The target was V-type ATP synthase subunit F from Candidatus Methanosuratincola.

Target sequence: MKIFFVGSPQLADGYKIAGVDPIAVATEDDFLQALQSLASNEEAGIVLMDSDYASAVKGKVEKLKIRSKLPVFIEVPGRKTGAAVDLKAMISRIMGVNV

Starting nanobody, numbered sequentially along the chain: QVQLQESGGGLVQAGGSLRLSCAASERTLSRITRGWFRQGPGKEREFAAAIIVLSGRTYYADSVKGRFTISRDNDKNTVYLQMNSLKPDDTAVYYCAATNAWGSAFVLKEEEYAYWGQGTQVTVSS

Predicted starting complex, target first:
Amino acid sequence: MKIFFVGSPQLADGYKIAGVDPIAVATEDDFLQALQSLASNEEAGIVLMDSDYASAVKGKVEKLKIRSKLPVFIEVPGRKTGAAVDLKAMISRIMGVNV
Amino acid sequence: QVQLQESGGGLVQAGGSLRLSCAASERTLSRITRGWFRQGPGKEREFAAAIIVLSGRTYYADSVKGRFTISRDNDKNTVYLQMNSLKPDDTAVYYCAATNAWGSAFVLKEEEYAYWGQGTQVTVSS
């Protein structure tokens, strides 16, 4: 089981350092395509979604969440929040709850 | 850490065909895109083709469109480059590369690729 992040390149770099498999996207369409591909992939357990992108395609994201128990799609703060995020603490919490 | 191994290079007459393979050392979705770049004699390395491994979406340089086809076999962690109607100008060292980036904004740029093979020589005689 693997943890992916899908979102802006800037945030993807931070997640890579924290040991998450990042997918950098530049458009809402590429964001959605990546989520759809991960939804059908048996290796994906958790998908962290950049909330800046997730909010723009909210209806389609909700459909993905309803269709299956795995992967678990979790929104995480995007660039627009401006707040510092302790990525290692957040990942540890997610792994402790979902593992 | 992924390691990439190219194979299938060689000498071919103009108009001929070759198929290159790029095998990855591990199955991982963190290497979302596989690309082929080439460097001809006295030239800078340039983009040839890429595939988003997870989705199958492909990208081609204008110079190879219609002649080259990139494909994948996810069970073998291998990407192929079928090169048809080869020209002397296609002579180059062909490099396989991998990146976690998704989409055309990234996949054409060699600086976006973190992992590289050693390269395989393709020579097209006139």

All structures and binding outcomes here were computed, and none came from measurement.

The first variant was S30F+S55T. In CDR1, S30 lay against target D21 and hydrogen-bonded to it, while S55 in CDR2 grazed target S37. The calculation strongly disfavored the pair relative to the starting design, which remained the incumbent. No reliable binding mode emerged. Phenylalanine lacks the hydroxyl that suits an aspartate partner, a plausible cost, although the two mutations were not separated.

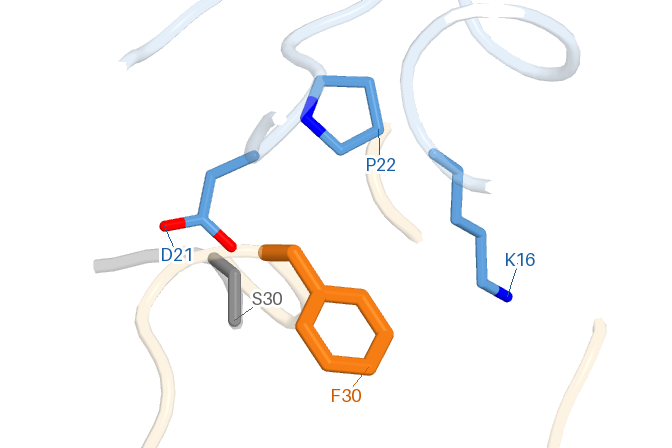
S30F near target K16, D21 and P22, with the old side chain in gray, the new one in orange and target residues in blue. Dashes in these pictures mark polar contacts in a single prediction; the description keeps to bonds found in a majority of the models.

R27H+L29Y+W102V+F106Y altered two loops. In CDR1, R27 formed a salt bridge with target E43, and L29 rested on target F4 and E43. In CDR3, W102 covered target I23, V25, D30, Q33 and A34 and made a backbone hydrogen bond with A24, while F106 met target P9, V25 and A26. The variant underperformed badly in silico and was dropped. It could not be placed with confidence, perhaps because valine cannot span the tryptophan's patch and a mostly neutral histidine replaces arginine poorly.

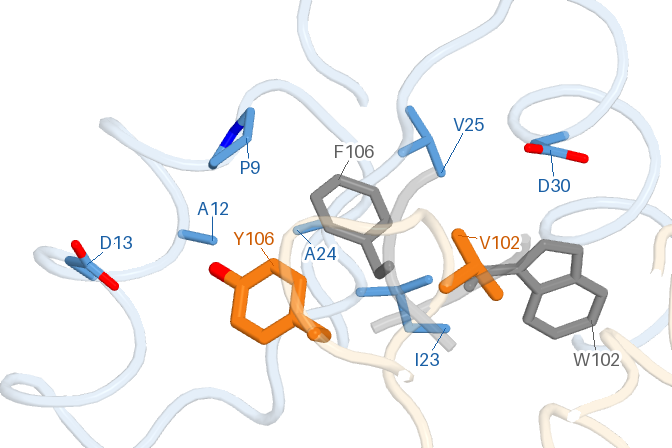
W102V and F106Y with target P9, A12, D13, I23, A24, V25 and D30.

I32F+A101F+W102F+V107I put a smaller aromatic ring at binder position 102. Of the other residues, I32 in CDR1 contacted target I23, while in CDR3 A101 brushed target A24 and V107 had no lasting partner. This set was far inferior by the score and was discarded. Its pose was uncertain, but reduced coverage at 102 or crowding at 32 and 101 could have been responsible.

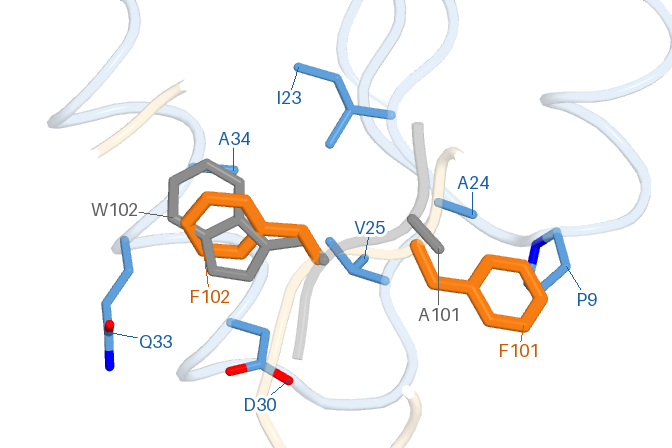
W102F and A101F with target P9, I23, A24, V25, D30, Q33 and A34.

L54F+N100Q replaced a CDR2 leucine that sat on target helix residues S37 and L38, and a CDR3 asparagine that touched target P22. The pair was predicted to be severely damaging, and the incumbent stood. No dependable complex was obtained. Both mutations kept the general chemistry but added size, suggesting limited room at one or both sites.

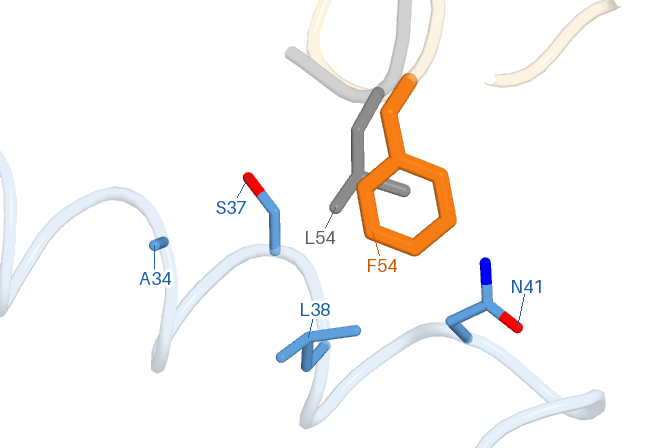
L54F beside target A34, S37, L38 and N41.

S30L+L54E+A101V+F106E changed the residues facing target D21, the S37/L38 pair, A24 and the P9/V25/A26 patch, respectively. The modelled interaction became much weaker, so nothing was retained. With no settled pose, the cause could only be inferred: carboxylates are costly to bury against largely nonpolar surfaces, and leucine at binder position 30 offers no side-chain hydrogen bond.

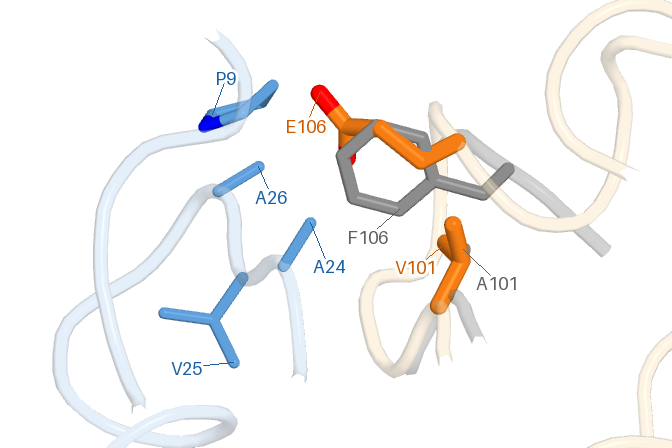
F106E and A101V with target P9, A24, V25 and A26.

Next came I32V+S104R+F106L. I32 had contacted target I23 and F106 had covered target P9, V25 and A26, whereas S104 in CDR3 lacked a steady partner. The variant was heavily disfavored by the calculation and was set aside. No trustworthy pose was available to show which mutation mattered.

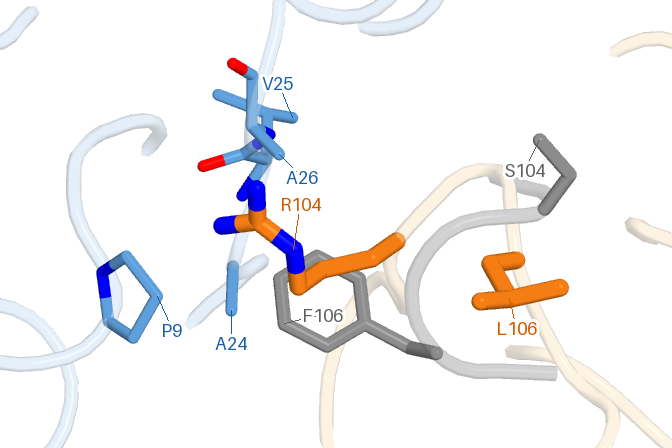
F106L and S104R with target P9, A24, V25 and A26.

L29V+I32L+G103N reshaped the CDR1 side chains lying on target F4, E43 and I23, and replaced a CDR3 glycine that skimmed target D30. It fell far below the incumbent in silico and was not kept. The binding mode was unresolved. Glycine permits tight turns and close approach, so a side chain directly after binder W102 may have disturbed the loop, though the CDR1 mutations could also have contributed.

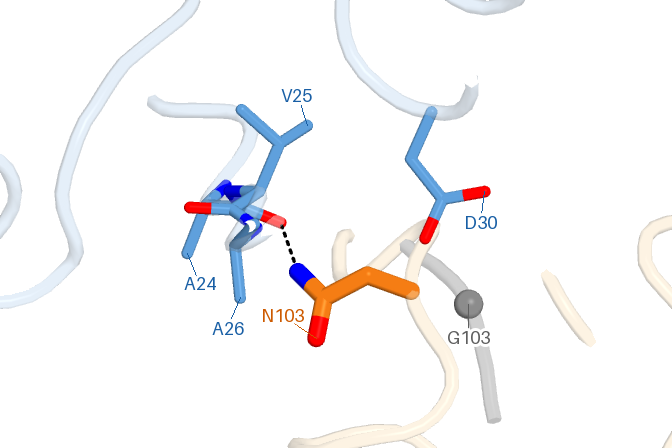
G103N near target A24, V25, A26 and D30.

T28D+S55N+S104R+F106L revisited two CDR3 mutations with different companions. T28 in CDR1 and S55 in CDR2 had made only glancing contact with target K2 and S37, respectively. This variant was favored by the calculation and became the incumbent. N55 hydrogen-bonded to target S37, L106 lay along target A24, V25 and A26, and R104 just reached target D30. There were apparent costs: D28 sat near the like charge of target D21, L29 left target F4, and S30 lost its hold on D21. The longer reach of asparagine may have helped, but no mutation was isolated. S104R+F106L had now appeared in both a loss and a gain, so the accompanying mutations evidently mattered.

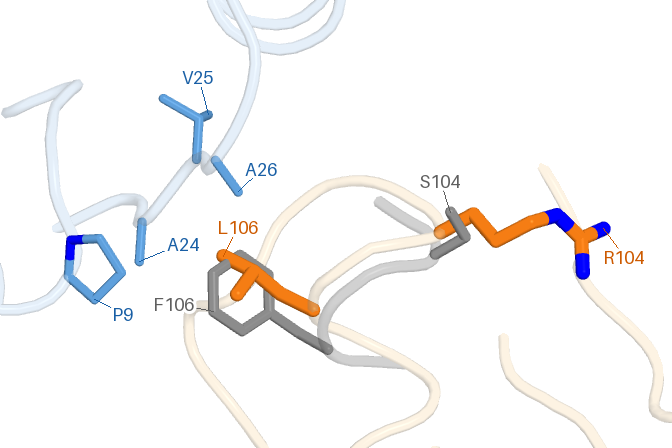
F106L and S104R beside target P9, A24, V25 and A26.

S30T+R104E+L106F was built on this design, in which S30 had no stable partner, R104 grazed target D30 and L106 contacted target A24 to A26. The mutations were predicted to be tolerated, with no clear gain, and were not carried forward. T30 stayed unengaged, E104 still grazed D30, F106 returned to target P9, V25 and A26, and W102 lost a contact with target S37. Unless opposing effects cancelled, charge at binder position 104 mattered little, and either leucine or phenylalanine served at 106.

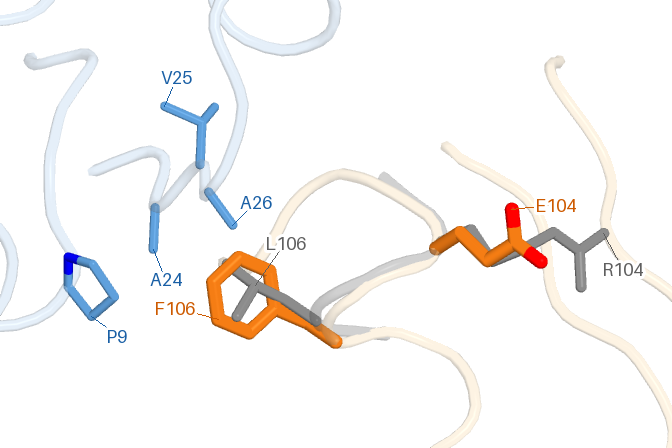
L106F and R104E with target P9, A24, V25 and A26.

L29P+R57I replaced a CDR1 leucine that no longer had a consistent contact and a CDR2 arginine that only brushed target Q33. The pair outperformed the incumbent in silico and took its place. I57 settled against Q33, P29 lightly touched target D21, and binder D28 was no longer close to that aspartate. Isoleucine may have fitted the aliphatic part of the glutamine better, and proline may have restrained CDR1 usefully, but their shares were unknown.

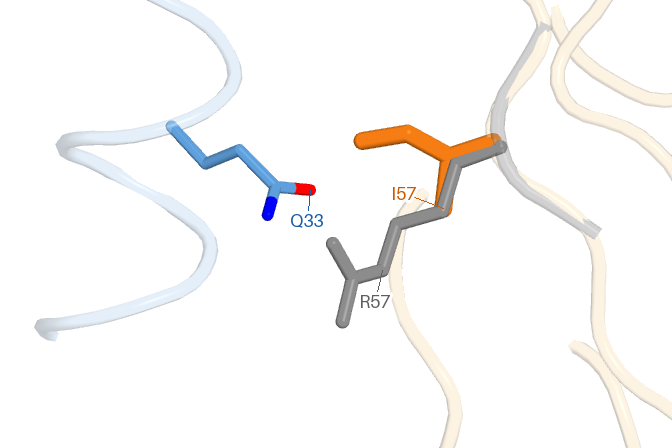
R57I next to target Q33.

In R31L+I32V+E112K, only I32 had a regular partner, target I23. R31 in CDR1 and E112 in CDR3 had none. The modelled interaction grew stronger, and all three mutations were adopted. V32 kept the I23 contact, L31 remained free of the target, and K112 grazed target P9. Elsewhere, R27 regained its salt bridge with target E43, and D28 formed one with target K16 while again approaching D21. L54 loosened from target L38. The benefit may therefore have been indirect, through repositioning of CDR1. I32V, earlier part of a rejected variant, was acceptable in this setting.

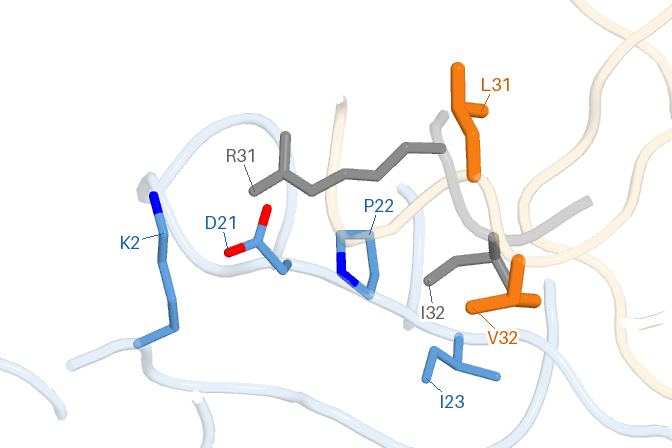
I32V and R31L with target K2, D21, P22 and I23.

P29L+N100S+R104S included two reversions. In the incumbent, P29 nestled against target K2, F4 and D21, N100 hydrogen-bonded to the backbone of target P22 and paired its own backbone with A24, and R104 skimmed target D30. The variant was markedly inferior by the score and was rejected. L29 lay on target F4 and E43, S100 kept the A24 bond but lost the one to P22, and S104 still skimmed D30. Binder S30 also lost a hydrogen bond to target K16. Serine was probably too short to reach P22, and removing the proline may have shifted CDR1.

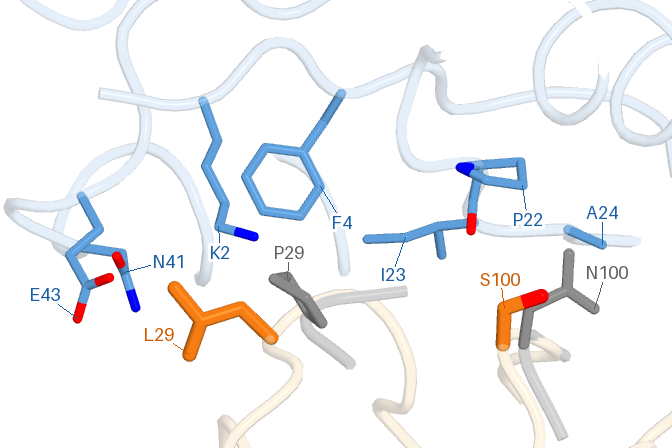
P29L and N100S with target K2, F4, P22, I23, A24, N41 and E43.

L54I+G103I+R104Y+L106K followed. L54 lightly touched target S37, L38 and N41, G103 and R104 bordered target D30, and L106 rested on target A24 to A26. The calculation disfavored it by a wide margin, leaving the incumbent in place. No convincing pose was found. Likely liabilities were a charge on the nonpolar patch and a branched residue in place of the loop glycine.

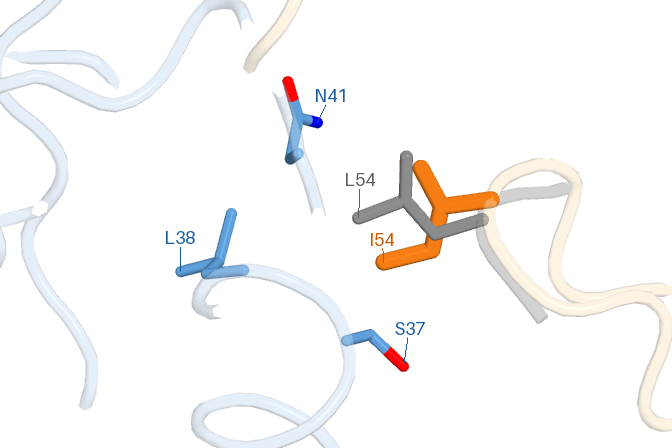
L54I beside target S37, L38 and N41.

I57R+G103V+R104F removed the isoleucine lying on target Q33 and made both residues bordering target D30 hydrophobic. It was predicted to be highly damaging and went no further. Its contacts could not be assigned. Arginine at binder position 57 had been compatible with binding in earlier models, whereas every replacement of G103 had accompanied a large loss, which cast suspicion on G103V without isolating it.

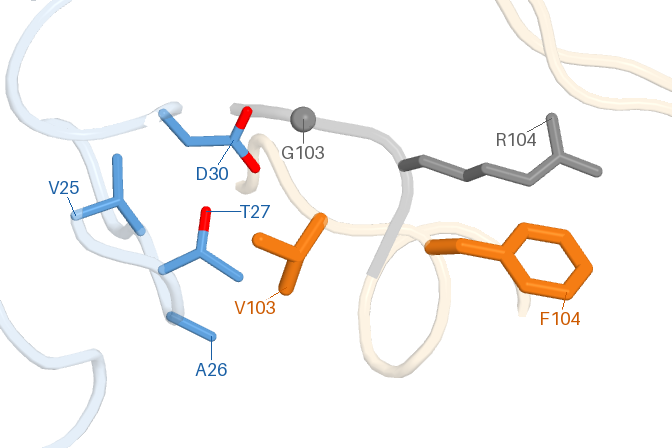
G103V and R104F with target V25, A26, T27 and D30.

I57H+A105G+L106K changed the partner of target Q33, a CDR3 alanine at the edge of target A26, and the leucine covering target A24 to A26. The modelled interaction weakened sharply, and the incumbent was retained. Although the geometry was uncertain, lysine again seemed ill suited to that nonpolar surface, and an extra glycine may have loosened the loop.

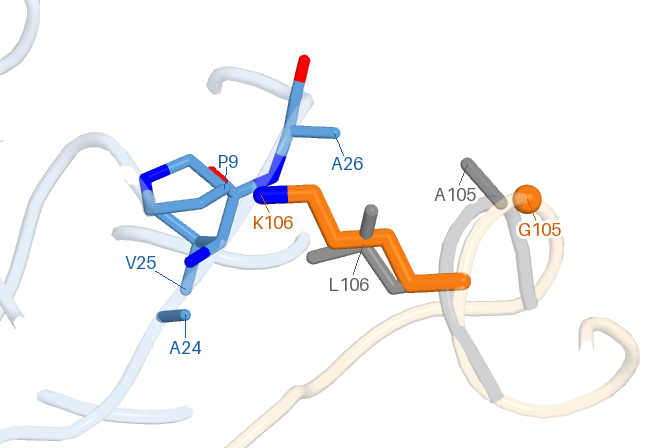
L106K and A105G with target P9, A24, V25 and A26.

S30W+W102S+L106W removed one tryptophan and introduced two. S30 had hydrogen-bonded to target K16 and touched D21 and P22. W102 had spanned target I23, V25, D30, Q33, A34 and S37, with hydrogen bonds to Q33 and the A24 backbone, and L106 had covered target A24 to A26. The variant greatly underperformed in silico and was discarded. No credible complex formed in the prediction. Serine presumably left the broad patch uncovered, and the added bulk elsewhere may have clashed.

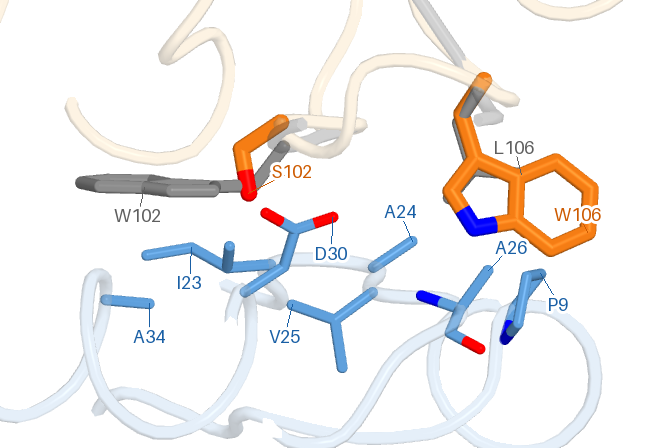
W102S and L106W with target P9, I23, A24, V25, A26, D30 and A34.

The best design overall carried T28D+L29P+R31L+I32V+S55N+R57I+S104R+F106L+E112K. It was far superior to the starting nanobody by the score, and its interface was predicted with confidence.

Final sequence: QVQLQESGGGLVQAGGSLRLSCAASERDPSLVTRGWFRQGPGKEREFAAAIIVLNGITYYADSVKGRFTISRDNDKNTVYLQMNSLKPDDTAVYYCAATNAWGRALVLKEEKYAYWGQGTQVTVSS

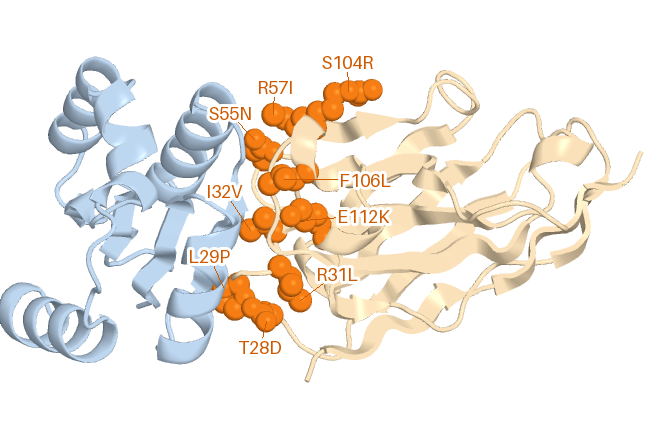
The final complex, with the target in pale blue, the binder in pale orange and side chains that differ from the start as orange spheres.

The predictions favored a binder whose CDR3 ran along the target strand from P22 to V25 and reached the adjoining helix. Tryptophan at binder position 102 bridged the two, asparagine at 100 bonded to the backbone of target P22, and both made backbone hydrogen bonds with target A24. Nonpolar binder side chains surrounded this core: leucine or phenylalanine at 106 for target V25 and A26, valine or isoleucine at 32, depending on context, for target I23, and isoleucine at 57 for target Q33. In CDR1, the preferred arrangement placed P29 against target K2, F4 and D21, kept a small hydroxyl residue at 30, and paired R27 with target E43 and D28 with target K16. Binder position 104 appeared to accept either charge.

The predictions disfavored variants that replaced binder W102, N100, G103 or L54, enlarged A101, put a bulky hydrophobic residue at 30, or placed a charged residue, tyrosine or tryptophan at 106. Each of these changes was tested alongside others, so they remained patterns to avoid rather than established single-residue effects.